# An antibody against a plant MATH domain, side chain by side chain

The surface this antibody covers has a loop carrying two neighboring phenylalanines, followed by a lysine-rich stretch of helix. Beside them lie strands with a mix of charged and nonpolar side chains, and a second, largely polar loop. The target is the MATH domain of the Arabidopsis thaliana protein At3g58240, and the binder is an antibody Fv.

Target sequence: DNKFTWVIKNFCSVSPKPIYSDQFLIGGNKWHILAYSKKRDGHQFLCLDLELVDCEFLPSEWRKVVKVSFTVVNFFSKKLSRQIGLKHCFNKKERSKGGSLFHLSELTDKKSGFLVDGEVEIVAQI

Starting design: VH: EVQLVQSGAEVKKPGESLKISCKGSGYDLTESQSGWVRQMPGKGLEWMGIIFENGTRIRYSPSFQGQVTISADKSITTAYLQWSSLKASDTAMYYCARGVEVDDVNVFALWGQGTLVTVSS VL: DIVMTQTPLSSPVTLGQPASISCRSSQSVEAANGKNMLSWLQQRPGQPPRLLIYEASNRLSGVPDRFSGSGAGTDFTLKISRVEAEDVGVYYCMQRLQSPITFGGGTKVEIK

Backbone model:
């Protein structure tokens, strides 16, 4: 399967700091997701990076063009879910790529549909 | 076209285990929310729990947490509701429900026919 | 938990006359996008529930236009403009703004 689901528990209390998902294996490579916040134009945004793990065990000229999408799941509807897609050539020097998804104020609002029982669900599809 | 078909009625004694099923026909369960609803004899509806996409995340209503297990088997498009030790108070009709996307909102528009579970000595 | 309270418990109605069912929630069911996360279900005798109305006022495809929903926040109404024999049953409101999803206690509509 080319999907990894990450449920971030106690989101409001952990979201200011960088946090890592569990490692996962897709397409023969080990990955994890780094979630962190970034301030931009006076607003805090959730940022998600896909990061290659254990890259020292790959051949020195290893490269792979990867298309990844990150989805923050909405409880009310798939169409209210937020998604960002990116394409990146991963290699031993360029092992991390990501983007800004979403105002943190929306993710922490109990009435927005992203925060369910204090948790936020993120799906990475490679 | 799309139907939810539940397993047949069950008559059980207290202390026995039970697993009932809800099979979706003609469609894939992996991208929808689904759940189980209890209706005790002569009573209203009670939401027991909801399965978020693919059966990978389950939210139980508090009164059902630890009392039942909700699960799914994606390969055969089937959801399950399971008790390890039935009580007489579990006597009820059990419905499964499934979300459908309508006008950019997921709504529980599909319902199974119900499974009557009777638990008595 | 959001508590949903329905009135009346029973609504006997003459055929062809209107019926009105009230649902009140213990806290607002309005989502951040302004939508009221409130549904109405019908359960005919011996049958499973059937969705009629979603987001307080939107009729599901195939539901007769004699059914209408209204309201916002904490107060909601389901109306049947002209009750027909097939409308006999129990009607439930249901919120899904937050987990756990909760139902009202039901209103029985019957022909007198």
């Amino acid at each position: 399967d080319n999907k990894f689901t990450w449920v971030i528990k106690n989101f409001c209390s952990v979201s200011p700091k960088p946090i890592y998902s569990d490692q996962f294996l897709i397409g023969g490579n080990k990955w994890h997701i780094l979630a962190y916040s970034k301030k931009r134009d006076g607003h805090q945004f959730l940022c998600l990076d896909l990061e290659l793990v254990d890259c020292e065990f790959l051949p020195s000229e290893w490269r792979k063009v990867v298309k990844v999408s990150f989805t923050v799941v909405n409880f009310f509807s798939k169409k209210l879910s937020r998604q960002i897609g990116l394409k990146h050539c991963f290699n031993k020097k360029e092992r991390s790529k990501g983007g800004s998804l979403f105002h943190l104020s929306e993710l922490t609002d109990k009435k927005s549909g992203f925060l369910v029982d204090g948790e936020v669900e993120i799906v990475a599809q490679i | 076209e799309v139907q939810l078909v539940q397993s047949g009625a069950e008559v059980k004694k207290p202390g026995e285990s039970l697993k009932i099923s809800c099979k979706g026909s003609g469609y894939d369960l992996t991208e929808s929310q689904s759940g189980w609803v209890r209706q005790m004899p002569g009573k209203g509806l009670e939401w027991m729990g909801i399965i978020f996409e693919n059966g990978t995340r389950i939210r139980y209503s508090p009164s059902f947490q630890g009392q039942v297990t909700i699960s799914a088997d994606k390969s055969i498009t089937t959801a399950y509701l399971q008790w390890s030790s039935l009580k007489a108070s579990d006597t009820a009709m059990y419905y499964c429900a499934r979300g459908v996307e309508v006008d950019d909102v997921n709504v529980f528009a599909l319902w199974g026919q119900g499974t009557l579970v009777t638990v008595s000595s | 938990d959001i508590v949903m309270t329905q009135t009346p418990l029973s609504s006997p109605v003459t055929l062809g006359q209107p019926a009105s069912i009230s649902c009140r929630s213990s806290q607002s069911v309005e989502a951040a996008n302004g939508k009221n996360m409130l549904s109405w279900l019908q359960q005919r005798p011996g049958q499973p529930p059937r969705l009629l109305i979603y987001e307080a006022s939107n009729r599901l495809s195939g539901v007769p236009d004699r059914f209408s929903g209204s309201g916002a926040g904490t107060d909601f109404t389901l109306k049947i403009s002209r009750v027909e024999a097939e409308d006999v049953g129990v009607y439930y409101c249901m919120q899904r703004l937050q987990s756990p999803i909760t139902f009202g206690g039901g209103t029985k509509v019957e022909i007198k």

All structures and outcomes here come from computation, and no affinity has been measured. Numbering is sequential along each chain. Antibody residues are marked VH or VL, and unmarked residues belong to the target. Each variant is built on and compared with the reference, the best design so far.

## The phenylalanine loop and the neighboring strands

Is the interaction with the target likely to be reinforced by VL Met37→Arg/Ile101→Phe? No, it is likely undermined. In the starting design, VL Met37 rests against the target's Phe76, and VL Ile101 against Phe75. Added charge and bulk may fit poorly beside these rings, but the variant cannot be placed reliably on the target, so the cause is uncertain.

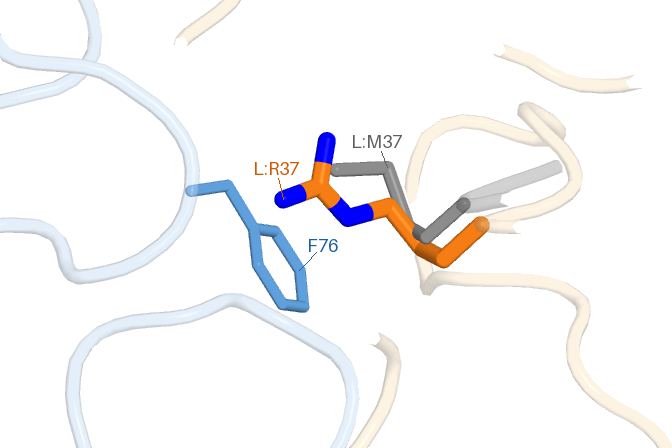
VL Met37→Arg near Phe76, with the old side chain in gray, the new one in orange and the target in blue. Only one of the repeated predictions is pictured each time, with dashes for its possible hydrogen bonds; the description keeps to bonds found in a majority of the models.

What is VH Arg57→Trp/Asn106→Leu likely to do to binding? It likely enhances it, and this variant becomes the reference. VH Trp57 gives up a salt bridge to Glu121, but spreads across Val7, Val73, Val116 and Val120 and hydrogen-bonds to Glu119. VH Leu106 keeps the backbone hydrogen bond to Phe76. Either substitution could supply the gain.

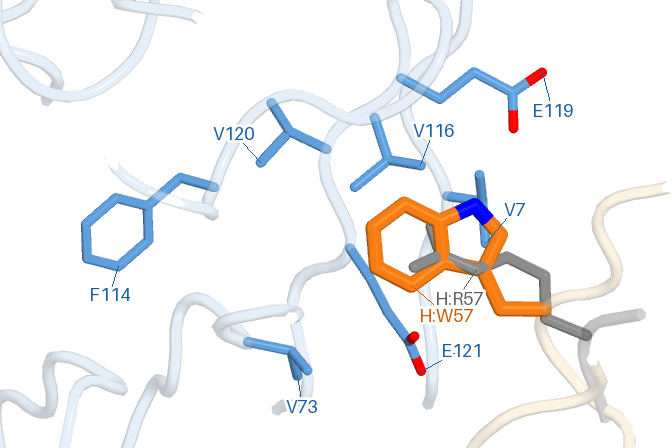
VH Arg57→Trp among Val7, Val73, Val116, Glu119 and Glu121.

What should we expect from VH Gln33→Tyr/Trp57→Arg? Probably weaker binding. VH Tyr33 lies against Phe75 but lacks the glutamine's hydrogen bond to that residue's backbone. The returning VH Arg57 trades broad nonpolar contact for a salt bridge to Glu119, and sits near the positive charge of Lys9.

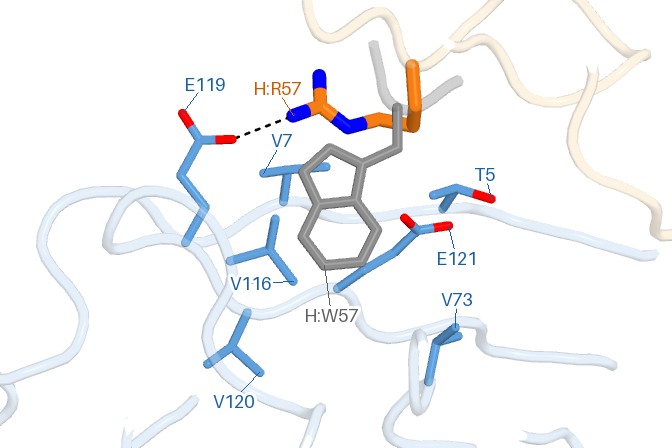
VH Trp57→Arg beside Val7, Val116, Glu119 and Glu121.

Is the VH Asn54→Ser/Trp57→Arg variant predicted to bind more weakly or more strongly than the reference? Much more strongly, most likely, and both substitutions are carried forward. VH Asn54 has no lasting contact, while the serine grazes Thr5 and Glu121. This time VH Arg57 pairs with both Glu119 and Glu121, and VH Gln33 and VH Ile50 close in on Phe75. The smaller serine may let the loop settle so that arginine reaches both acids.

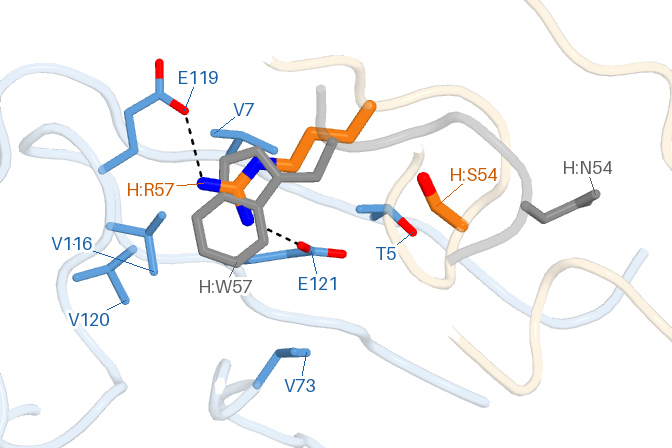
VH Asn54→Ser/Trp57→Arg with Thr5, Val7, Glu119 and Glu121.

## Around Phe75 and the Lys111 loop

How does VH Gln33→Tyr/Thr56→Ile/Val105→Ser with VL Ala32→Ser affect binding strength? It is predicted to stay about the same, so the reference stands. VL Ser32 adds hydrogen bonds to Asp109 and the Lys111 backbone, while VH Tyr33 loses the one to Phe75. The other two positions only brush the target. Gains and losses may cancel.

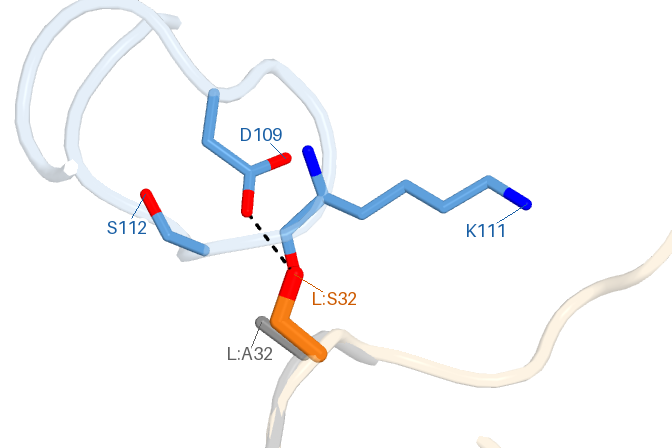
VL Ala32→Ser beside Asp109, Lys111 and Ser112.

Is VH Gln33→Tyr/Leu106→Asn likely to reinforce the interaction? No, it likely undermines it severely. The tyrosine hydrogen-bonds to the backbone of Asn74 instead of Phe75, and the asparagine keeps the backbone bond to Phe76. Elsewhere, VH Ile50 leaves Phe75 and VH Phe52 leaves Val116. Leucine may help hold the loops in shape, but the direct contacts do not explain so large a drop.

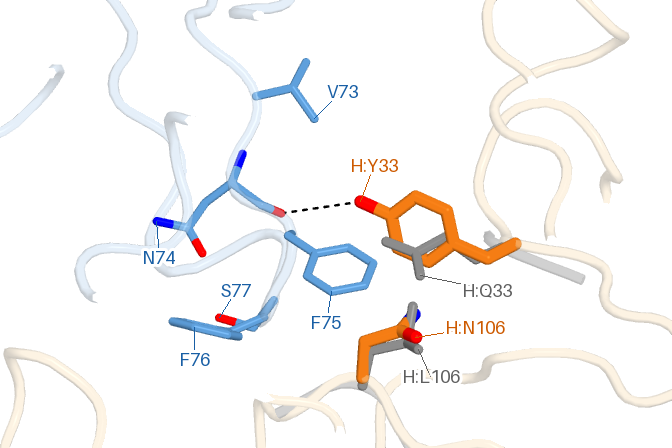
VH Gln33→Tyr/Leu106→Asn around Asn74, Phe75 and Phe76.

What is VH Gln33→Tyr/Val105→Ser with VL Ala32→Ser/Ser99→Leu likely to do to binding? It likely enhances it, and all four substitutions enter the reference. VL Ser32 again bonds to Asp109 and Lys111, while VL Leu99 exchanges a hydrogen bond to Asp117 for nonpolar contact with Phe75 and Val116. That extra burial is a plausible cause, although the similar, neutral variant above also differs at VH position 56.

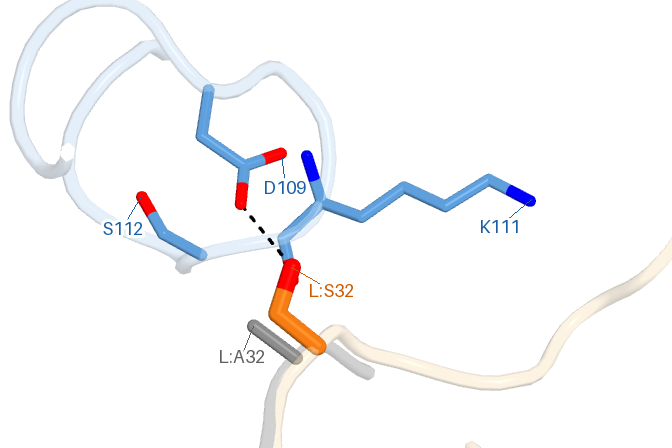
VL Ala32→Ser with the loop residues Asp109, Lys111 and Ser112.

## Charged side chains and backbone contacts

What would we expect of VH Glu31→Ala/Arg59→Asp/Glu101→Trp with VL Ser28→Glu? Probably far weaker binding. VH Ala31 cannot pair with Lys3, and VH Trp101 drops the hydrogen bonds to Ser77 and Lys78. VH Asp59 replaces a salt bridge with a negative charge close to Asp117 and Glu119, while VL Glu28 stays peripheral. The charges seem mismatched in several places at once.

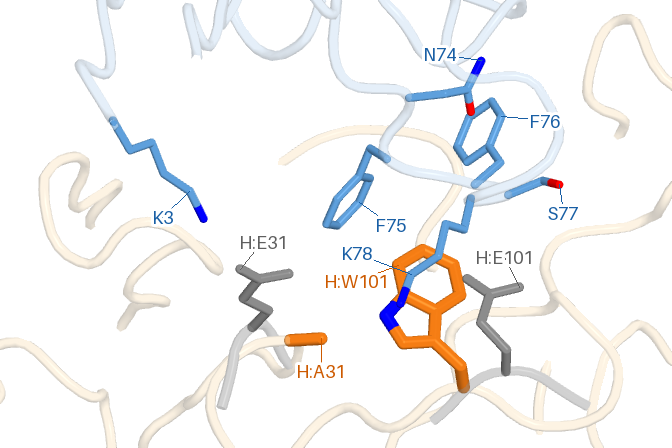
VH Glu31→Ala/Glu101→Trp near Lys3, Ser77 and Lys78.

Would VH Tyr33→Trp/Leu106→Thr with VL Ser32→Ala/Arg96→Ile be expected to make binding weaker or stronger? Much weaker, most likely. The two VH positions keep their contacts, but VL Ala32 loses the serine's side-chain hydrogen bonds. VL Arg96 bonds to the backbones of both Phe75 and Phe76, which isoleucine's side chain cannot do. These lost polar links may account for much of the cost.

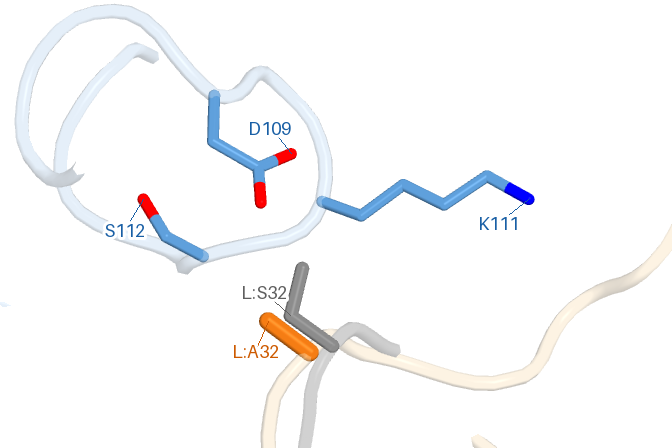
VL Ser32→Ala next to Asp109, Lys111 and Ser112.

What is the impact of VH Arg57→Ala/Ser105→Gln? Predicted binding strength falls sharply. Alanine forfeits the salt bridges to Glu119 and Glu121 and a hydrogen bond to the Val116 backbone, and it hardly reaches Val7. VH position 105 makes only glancing contact either way, so the missing arginine is the likelier cause.

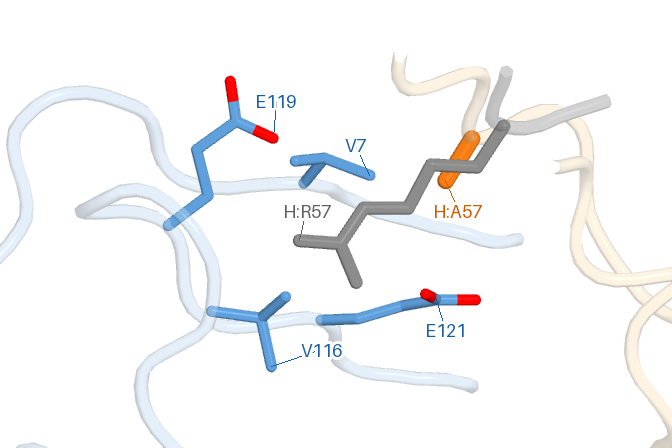
VH Arg57→Ala facing Val7, Val116, Glu119 and Glu121.

Is the interaction likely to be reinforced by VH Tyr33→Leu/Arg59→Thr? No, it is likely undermined. Leucine still meets Phe75, but threonine loses the salt bridge to Glu119, and VH Glu53 parts from Lys78. Removing the arginine's charge from the vicinity of Lys9 apparently does not compensate.

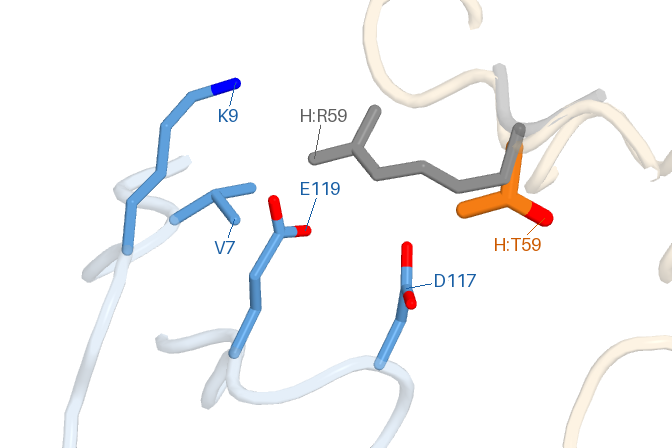
VH Arg59→Thr near Lys9, Asp117 and Glu119.

What is VH Glu101→Gly with VL Glu30→Tyr likely to do to binding? It likely diminishes it greatly. VH Glu101 lies against Ser77 and Lys78 and hydrogen-bonds to both. Glycine keeps none of this and may also loosen the loop. VL position 30 only skims Lys111 before and after, which points toward the VH substitution.

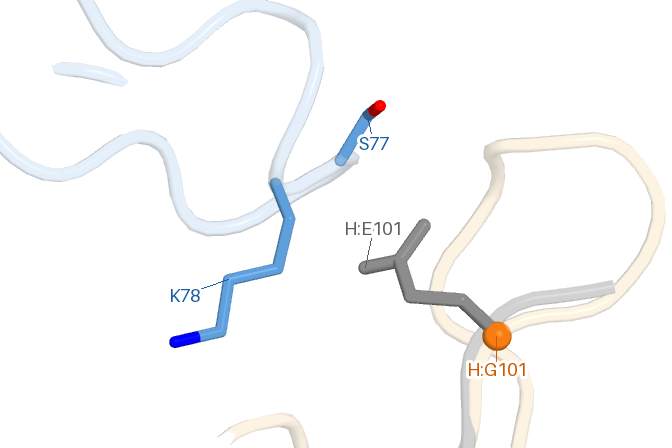
VH Glu101→Gly beside Ser77 and Lys78.

What should VH Ser54→Glu/Arg59→Leu/Glu101→Thr with VL Leu97→Ile do to binding, if anything? Probably weaken it a great deal. VH Glu54 gains a salt bridge to Lys3, but VH Glu31 loses its own. VH Leu59 cannot pair with Glu119, and VH Thr101 gives up the bonds to Ser77 and Lys78. VL Ile97 keeps the same partners, so the polar losses look more important.

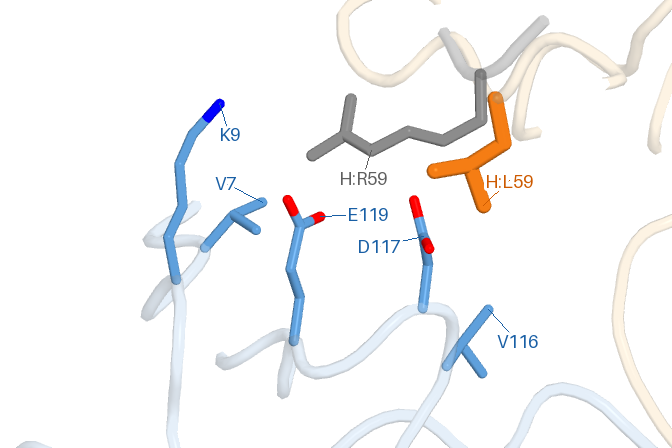
VH Arg59→Leu near Lys9, Val116, Asp117 and Glu119.

## Phe76 and its surroundings

Is the variant combining VH Glu31→Asp/Leu106→Asn with VL Glu30→Val/Arg96→Ile expected to bind more weakly or more strongly? Far more weakly, most likely. The shorter VH Asp31 no longer pairs with Lys3, and VL Ile96 again loses the bonds to the phenylalanine backbones. VH Asn106 retains its backbone bond and VL Val30 remains marginal. Both VH Asn106 and VL Ile96 appear in earlier large drops, so the blame may be shared.

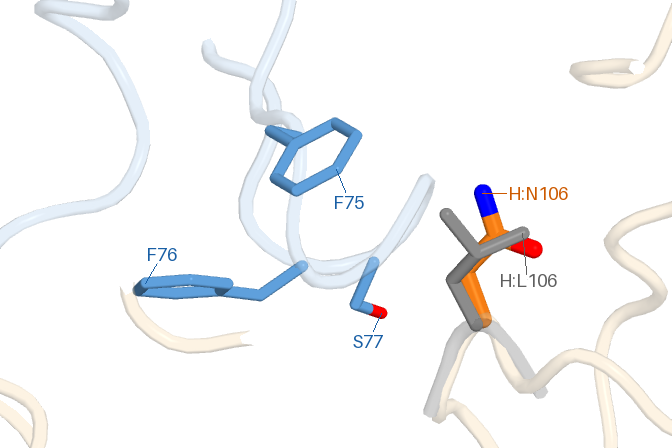
VH Leu106→Asn alongside Phe75, Phe76 and Ser77.

How does VL Ser32→Arg/Met37→Tyr affect binding strength? It is predicted to be essentially unaffected, and the reference stays. VL Arg32 replaces the hydrogen bond to Asp109 with a salt bridge and keeps the backbone-to-backbone link to Lys111. VL Tyr37 covers Phe76 as methionine does. Each seems to do the old job by other means.

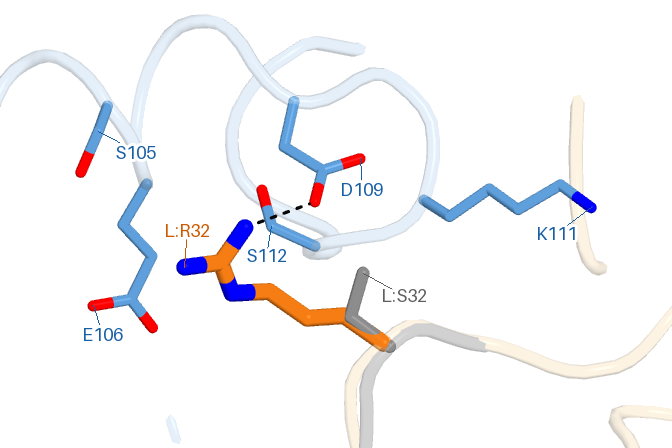
VL Ser32→Arg among Glu106, Asp109, Lys111 and Ser112.

Is VH Arg57→Lys/Leu106→Arg likely to reinforce the interaction? No, it likely weakens it. Lysine holds Glu119 and the Val116 backbone but misses Glu121, perhaps because its single amino group spans less than arginine's broad tip. VH Arg106 keeps the backbone bond to Phe76, though its new charge may carry a cost too.

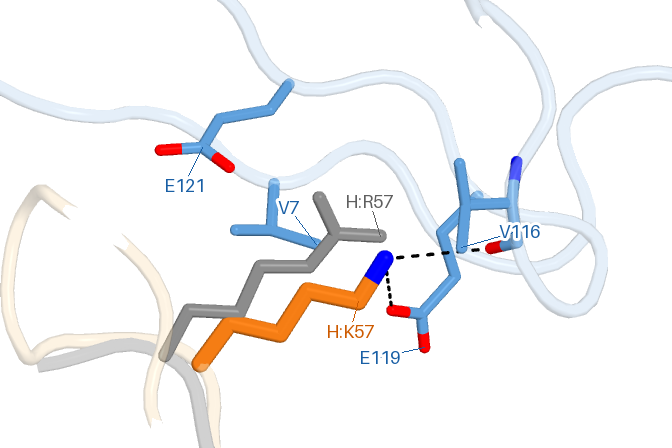
VH Arg57→Lys facing Val7, Val116, Glu119 and Glu121.

What is VH Asp104→Tyr with VL Met37→Leu likely to do to binding? Likely nothing much, and neither substitution is kept. Tyrosine stays against Lys79 while losing the salt bridge to it and a backbone hydrogen bond to Ser77. Leucine maintains contact with Phe76. The Lys79 salt bridge may be dispensable, or offset by small shifts nearby.

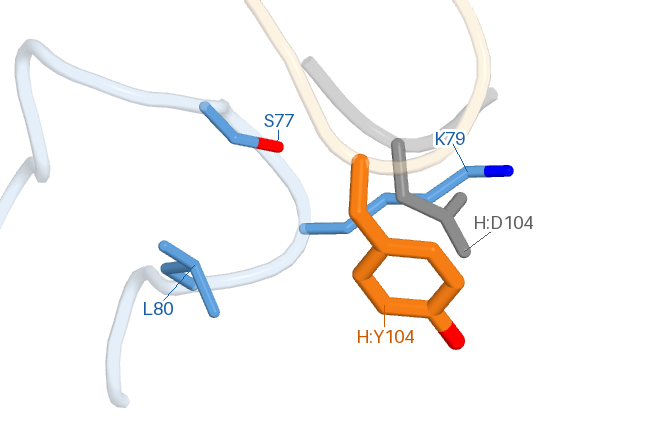
VH Asp104→Tyr near Ser77, Lys79 and Leu80.

What would we expect VH Leu106→Trp with VL Ser28→Trp to do to binding? Probably weaken it. VH Trp106 adds contact with Ser77 and Lys78, but VH Glu101 loses its hydrogen bond to Ser77, and VH Glu31 its backbone bond to Lys78. VL Trp28 scarcely meets Lys111. The large VH ring may be crowding its neighbors.

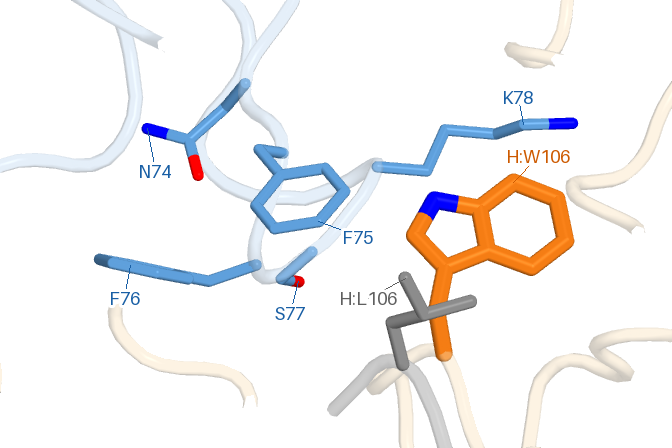
VH Leu106→Trp beside Phe76, Ser77 and Lys78.

## What this surface wants from a binder

The best design overall carries VH Gln33→Tyr/Asn54→Ser/Val105→Ser/Asn106→Leu and VL Ala32→Ser/Ser99→Leu. Its interface is confidently modelled, and it is predicted to bind far better than the starting design.

Final design: VH: EVQLVQSGAEVKKPGESLKISCKGSGYDLTESYSGWVRQMPGKGLEWMGIIFESGTRIRYSPSFQGQVTISADKSITTAYLQWSSLKASDTAMYYCARGVEVDDSLVFALWGQGTLVTVSS VL: DIVMTQTPLSSPVTLGQPASISCRSSQSVEASNGKNMLSWLQQRPGQPPRLLIYEASNRLSGVPDRFSGSGAGTDFTLKISRVEAEDVGVYYCMQRLQLPITFGGGTKVEIK

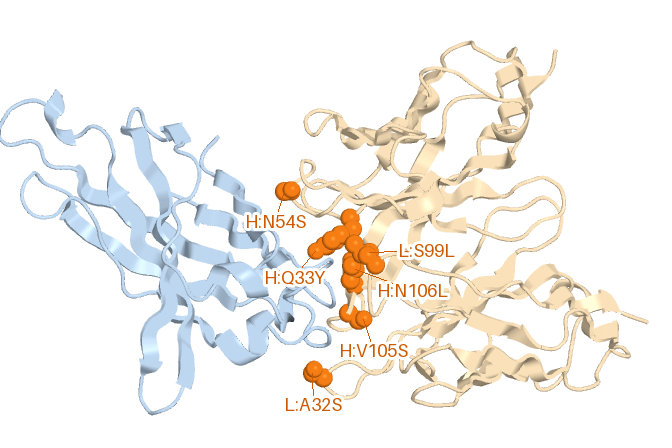
The final complex, with the target in pale blue, the antibody in pale orange and side chains that differ from the start as orange spheres.

The predictions favor a nonpolar enclosure for the two phenylalanines. VH Tyr33, VH Ile50, VH Phe52 and VL Leu99 surround Phe75, while VL Ala31, VL Met37 and VL Leu97 cover Phe76. VL Arg96 and the backbone of VH Leu106 hydrogen-bond to the loop's main chain. Leucine appears preferable at VH position 106, though its contacts do not show why.

Around that core, they favor matched charges and hydrogen bonds: VH Arg57 for Glu119 and Glu121, with the small VH Ser54 nearby, and VH Arg59 for Glu119. Glutamates suit VH positions 31, 53 and 101, which face Lys3, Ser77 and Lys78. Serine or arginine at VL position 32 can engage Asp109.

There appears to be room for tyrosine at VH position 104, and for leucine or tyrosine at VL position 37. The changes to avoid, all judged from combined substitutions, are shortening the interface arginines, removing VH Glu101, putting an acid beside Asp117 and Glu119, and adding positive charge next to Phe76.